Q: What chemical problem does an antibody face at this site on the HicB-like antitoxin domain protein from Actinomycetes?

A: The surface is strongly acidic, with carboxylates spread over a helix, strands and loops, and hydrophobic groups among them. A binder has to cover the nonpolar parts while compensating the charges for the water they lose. All structures here are predicted, and every effect on binding is a computed assessment of the modelled interface, not a measurement.

Q: The target sequence is: MADSRTVTVPVVVERDEDGVWCAHAQLRPGLGAHGEGDTEEAALEDLREALTGLIEEFGAPRELSITVAA

The starting antibody Fv is: VH: QVQLQESGPGLVKPSQTLSLTCSFSGFSIATSRSLYGWIRQPSGKGLEWLAHIRYDDIKRYNPSLKSRLTISKDTSKNQVSLKITSVTAADTAVYFCARAEPYWFPFDSWGQGTLVTVSS VL: DIQMTQSTSSLSASVGDRVTITCRASQSIDSDLNWYQQKPGKAVKLLIYWISRLESGVPSRFSGSGSGTDYTLTISSLQQEDFATYFCQQSDVRSSTFGQGTKLEIK

How are the residues named?

A: H: marks the heavy chain and L: the light chain, while target residues have no prefix. Numbering is sequential along each chain, not by an antibody scheme. Each mutant is made from the template, the best design so far.

Q: What does L:V93H, in CDR-L3, do?

A: It is predicted to be neutral. Valine lies against H34, G35 and E36, whereas histidine concentrates on H34 and hydrogen-bonds to its backbone. L:R94 gains salt bridges to D16 and E17, but H:R54 and L:D30 lose some packing. These shifts may cancel out, and the template stays.

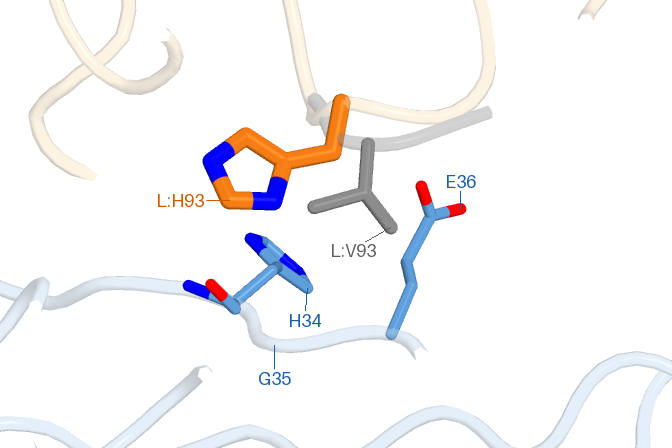
L:V93H near H34, G35 and E36, with the old side chain gray, the new one orange and target residues blue. In every panel, a dashed line is a polar contact in that particular model; the text counts only contacts that most of the models share.

Q: What about H:W104Y in CDR-H3 with L:R53Y in CDR-L2?

A: The predicted effect is negative, so neither is kept. In the template, the tryptophan rests on E49 and A50 of the helix, and the arginine pairs with E57 and touches F58. The mutant cannot be placed reliably on the target, which leaves the cause open.

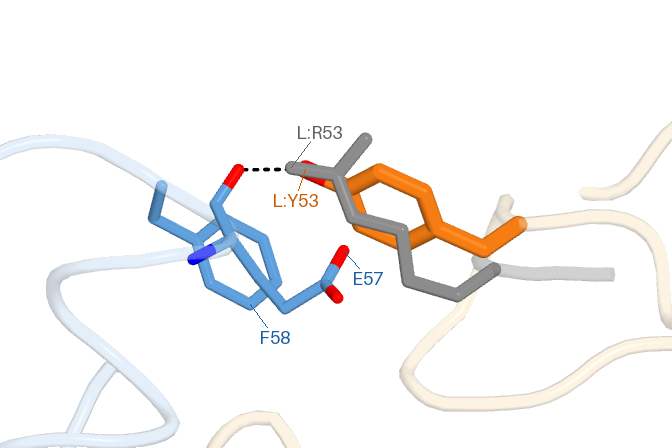
L:R53Y with target residues E57 and F58.

Q: And H:R54T and H:R60Q in CDR-H2, with L:S31T in CDR-L1?

A: This mutant is predicted to bind far worse and is dropped. H:R54 normally forms salt bridges with E36 and D46, H:R60 with D16, D18 and E36, and L:S31 bonds to the backbone of G30 and G32. Losing two positive charges on an acidic face is a plausible cause, but the new binding geometry is uncertain and no change is isolated.

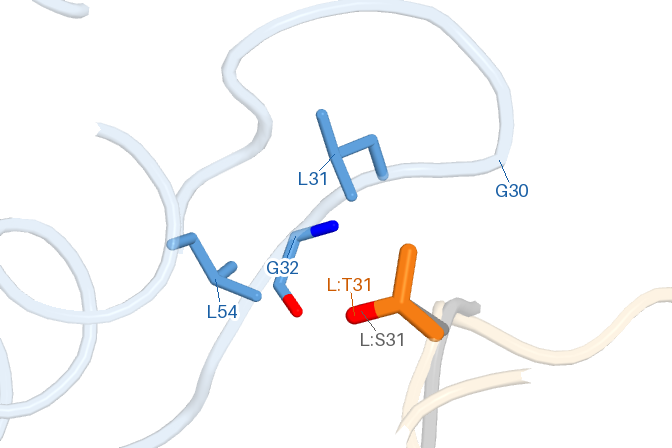
L:S31T, laid onto the template's pose, near G30, L31, G32 and L54.

Q: How does H:Y103W, in CDR-H3, fare with L:S31N?

A: The pair is predicted to be beneficial and becomes the template. Tryptophan keeps tyrosine's packing on D46 and E49 and the hydrogen bond to E49, but loses the one to D46. Asparagine preserves serine's bonds to the G30 and G32 backbone and its contact with L31. Such similar contacts do not explain the gain.

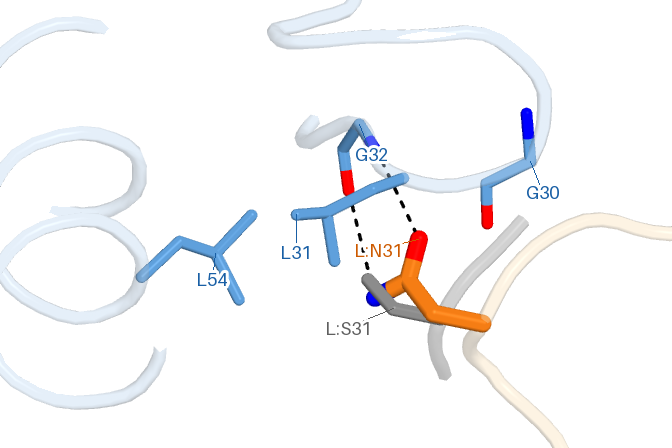
L:S31N beside G30, L31, G32 and L54.

Q: What if that tryptophan is replaced, with H:W103N?

A: The predicted effect is positive, and the change carries forward. The ring's packing and its bond to E49 give way to a hydrogen bond to D46, while H:I58 gains contact with V20. A compact polar group may suit this spot between carboxylates better than a bulky indole.

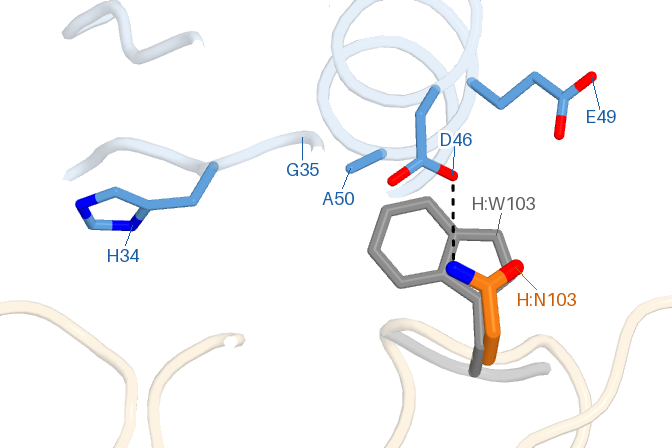
H:W103N among H34, G35, D46, E49 and A50.

Q: What comes of H:I58R, in CDR-H2, with L:V93I?

A: Together they are predicted to be deleterious and are set aside. Arginine reaches D38 for a salt bridge but gives up V20, and the hydrogen bonds from H:R54 to the E36 backbone and from H:N103 to D46 disappear. L:I93 touches H34 and E36 just as valine does, so suspicion falls on the arginine.

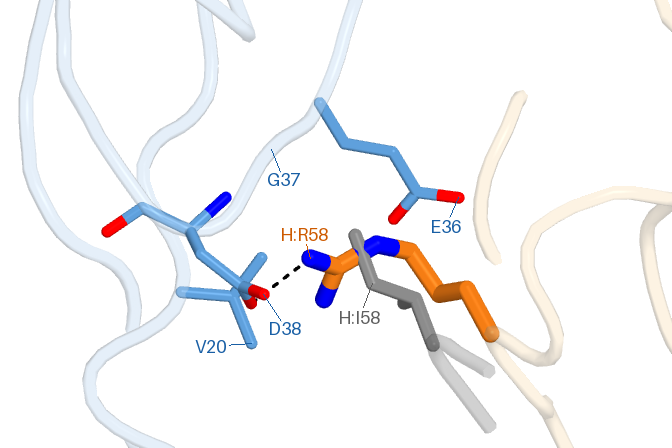
H:I58R with V20, E36, G37 and D38.

Q: And L:R53N alone?

A: It is predicted to bind worse, so arginine stays. Asparagine still touches E57 but loses the salt bridge, the bond to its backbone and the packing on F58. It is probably too short to span this end of the helix.

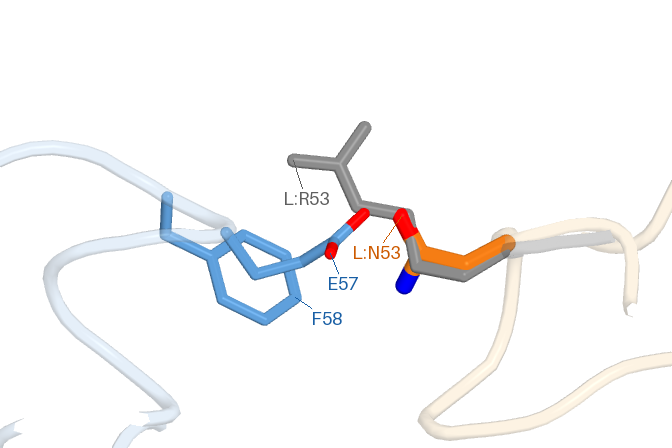
L:R53N next to E57 and F58.

Q: Suppose H:I58R comes with L:D30G and L:N31S in CDR-L1?

A: That combination is predicted to be damaging and is not kept. Arginine again trades V20 for D38, with the same hydrogen bonds lost elsewhere. Glycine gives up aspartate's bond to Q26 and contact with G30. Serine takes those over, but without asparagine's bonds to the target backbone. Both chains may contribute to the loss.

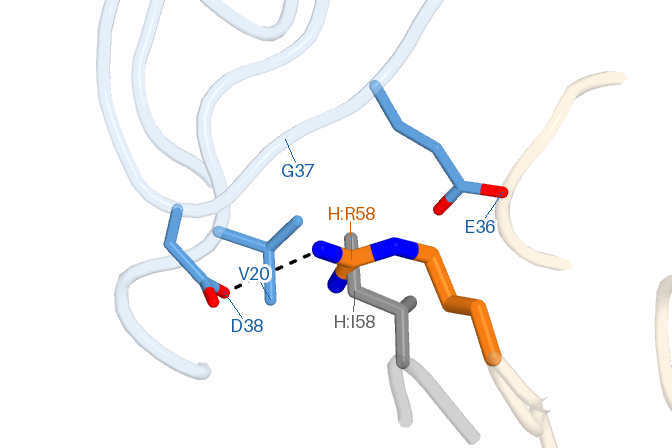
H:I58R in this combination, near V20, E36, G37 and D38.

Q: What does H:I58V do?

A: The predicted effect is strongly negative, and isoleucine remains. Valine is only one carbon smaller and still meets V20, but no longer reaches E36 or G37. Isoleucine appears to bridge the two neighbouring strands, which would explain why a conservative change costs so much.

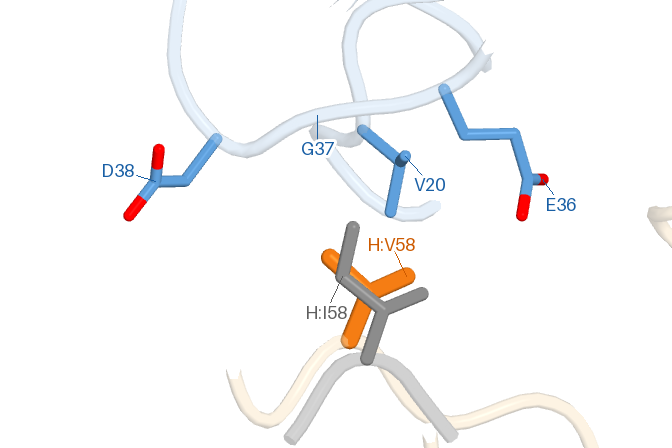
H:I58V beside V20, E36, G37 and D38.

Q: And H:I58R by itself?

A: It is predicted to be deleterious, leaving the template unchanged. Arginine retains E36 and G37 and pairs with D38, but V20 is released, and H:R54 and H:N103 lose their hydrogen bonds to the E36 backbone and D46. This change alone is therefore enough for those losses. Even on an acidic target, a new salt bridge may not repay a disturbed fit.

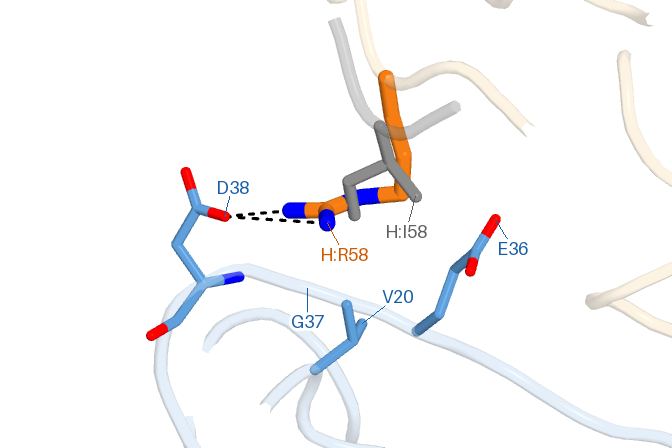
H:I58R alone, with V20, E36, G37 and D38.

Q: How about H:I58H and H:R60V, with L:W50Y in CDR-L2?

A: The mutant is predicted to be severely damaging and is discarded. It replaces the bridging isoleucine, the arginine serving D16, D18 and E36, and the tryptophan covering L54, E57 and F58. No trustworthy arrangement of the complex emerges, so the blame cannot be divided.

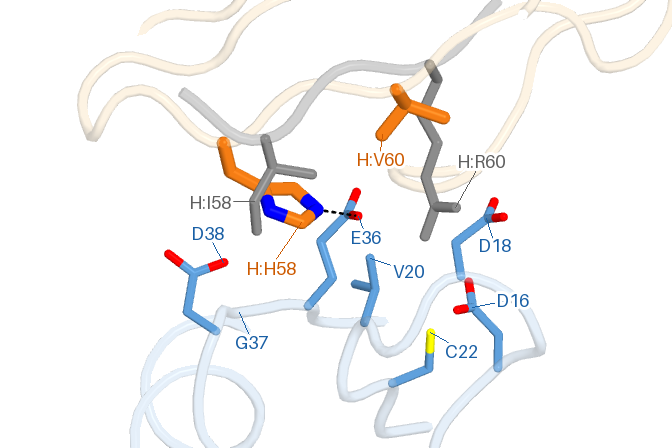
H:I58H and H:R60V near D16, D18, V20 and E36.

Q: What happens with H:W104I and L:W50H?

A: This pair is predicted to bind worse, and both tryptophans stay. H:W104 covers E49, A50 and G53, while isoleucine finds no lasting contact. L:H50 hydrogen-bonds to E57 and touches F58 but loses L54. The smaller side chains probably cover too little of the helix, though their effects are not separated.

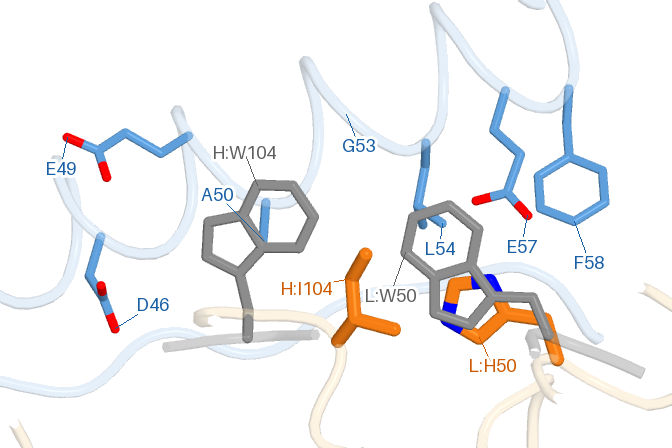
L:W50H and H:W104I along E49, A50, G53, L54, E57 and F58.

Q: And L:N31I, L:R53K and L:V93N together?

A: They are predicted to be tolerated, without displacing the template. Isoleucine keeps the main-chain bond to G30, which needs no particular side chain, and gains F58 while losing the bond to G32. Lysine holds the E57 backbone and F58 without the salt bridge, hinting that reach matters there. L:N93 only grazes H34 and E36.

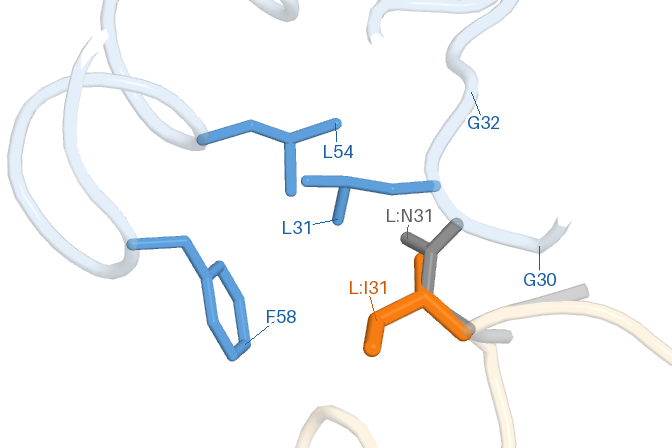
L:N31I among G30, L31, G32, L54 and F58.

Q: What about H:R33K in CDR-H1, H:F105H in CDR-H3 and L:V93H?

A: This mutant is predicted to be advantageous and is the new template. Lysine preserves arginine's salt bridge to E49, and neither residue at H:105 steadily touches the target. L:H93 adds C22 to valine's contacts with H34 and E36. That may help, but L:V93H alone is predicted to be neutral in the starting design, so the credit belongs to the set.

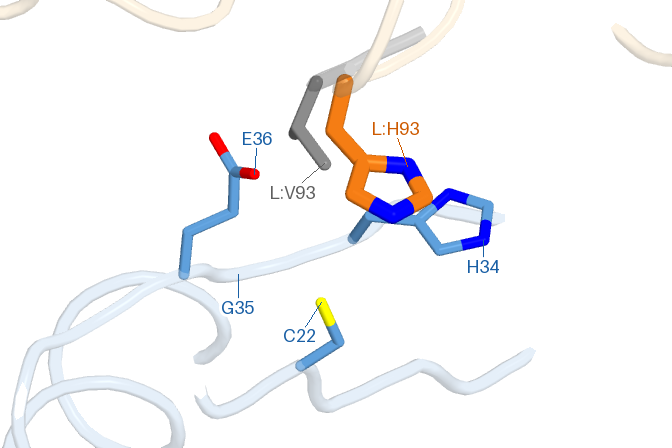
L:V93H with C22, H34, G35 and E36.

Q: How does H:N103H compare?

A: The predicted effect is neutral, and asparagine is retained. Histidine keeps a hydrogen bond to D46, adds one to its backbone, and lies against E49 and A50. Meanwhile H:W104 shifts from G53 toward A33 and L54, and H:R54 loses its packing and backbone bond at E36. Gains on the helix may be offset on the strand.

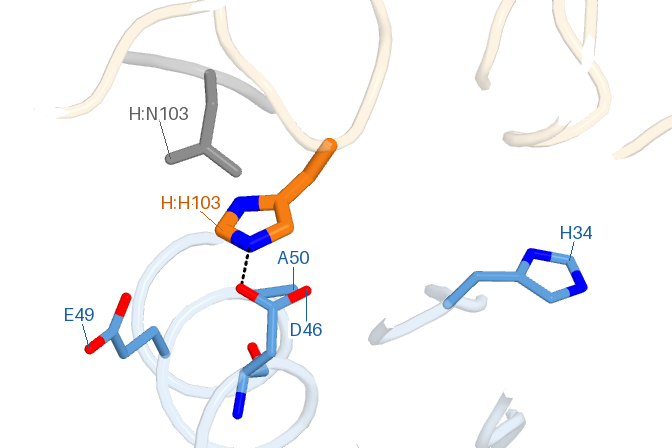
H:N103H near H34, D46, E49 and A50, with the old binder laid onto the new pose.

Q: And H:I58F with L:R53L?

A: They are predicted to be highly deleterious and are rejected. Leucine touches E57 and F58 but cannot make arginine's salt bridge or hydrogen bond. Phenylalanine keeps isoleucine's partners and adds D38, while H:R54 loses its packing on E36. Lost polar bonds, an ill-fitting ring or both could be responsible.

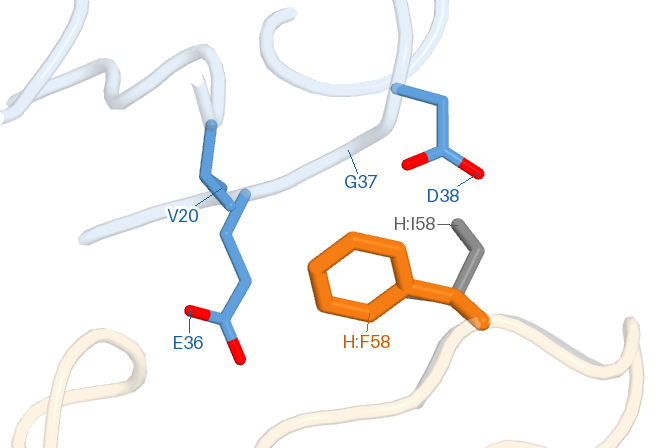
H:I58F near V20, E36, G37 and D38, with the old binder laid onto the new pose.

Q: What does H:L35R, in CDR-H1, do?

A: It is predicted to be neutral and is not adopted. Neither side chain makes a consistent contact with the target, so the added charge apparently finds no partner there.

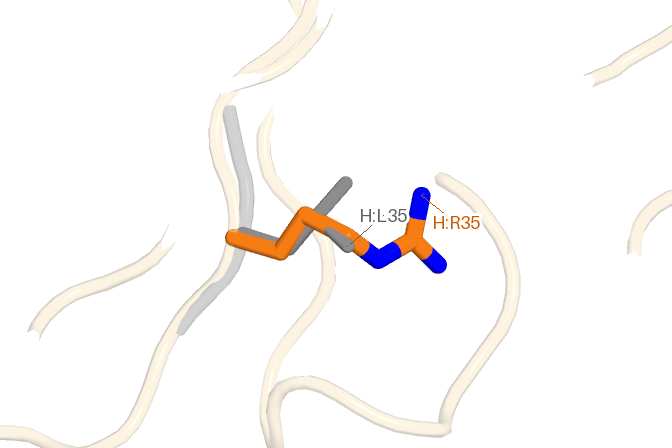
H:L35R, with no target residue close enough to draw.

Q: What about H:R54K, L:D30L and L:H93L?

A: The predicted effect is negative, and the template stands. Lysine keeps the salt bridge to D46 and the bond to the E36 backbone, but loses the salt bridge to E36. L:L30 replaces the hydrogen bond to Q26 with packing, and L:L93 exchanges C22 for G35. The weaker polar network is a likely cause, though no single change is isolated.

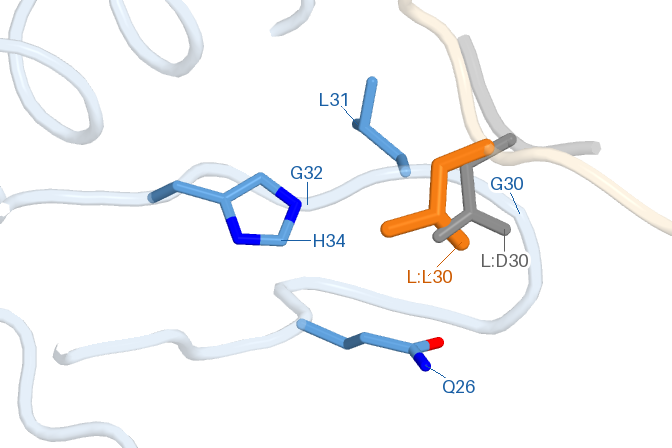
L:D30L among Q26, G30, L31, G32 and H34.

Q: Which design is best overall?

A: The one carrying H:R33K, H:Y103N, H:F105H, L:S31N and L:V93H. It is predicted to bind far better than the start, with a confidently modelled interface. Its sequence is: VH: QVQLQESGPGLVKPSQTLSLTCSFSGFSIATSKSLYGWIRQPSGKGLEWLAHIRYDDIKRYNPSLKSRLTISKDTSKNQVSLKITSVTAADTAVYFCARAEPNWHPFDSWGQGTLVTVSS VL: DIQMTQSTSSLSASVGDRVTITCRASQSIDNDLNWYQQKPGKAVKLLIYWISRLESGVPSRFSGSGSGTDYTLTISSLQQEDFATYFCQQSDHRSSTFGQGTKLEIK

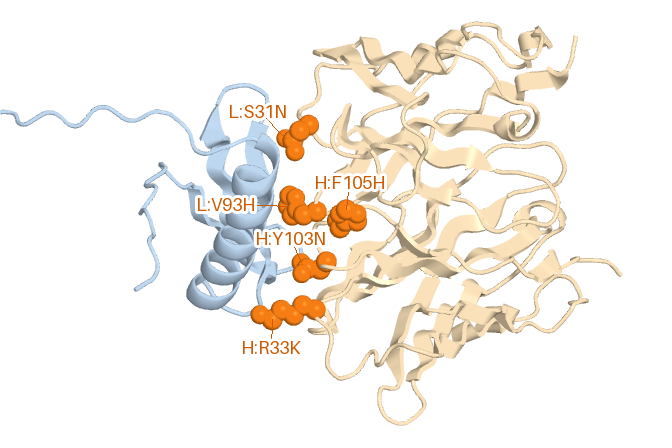
The whole final complex, with the target pale blue, the binder pale orange and side chains that differ from the start as orange spheres.

Q: What does this target want from a binder?

A: The predictions favor positive charges placed directly against its carboxylates: arginine at H:54 for E36 and D46, arginine at H:60 for D16, D18 and E36, and lysine or arginine at H:33 for E49. H:K66 and L:R94 add salt bridges along D16 to D18. At L:53 they favor a long, basic side chain that reaches the E57 backbone and F58.

For packing, they favor isoleucine at H:58 across V20, E36 and G37, and tryptophans at H:104 and L:50 over the helix, although the tryptophans are only changed in combinations. H:103 suits asparagine or histidine bonded to D46. L:31 accepts varied side chains in mutants that keep its main-chain bond to G30, and L:93 is also fairly permissive.

They argue against shortening H:I58 or giving it a charge, shortening L:R53, shrinking both tryptophans and stripping out the CDR-H2 arginines. Extra positive charge brings no predicted benefit when it misses the target or disrupts existing contacts.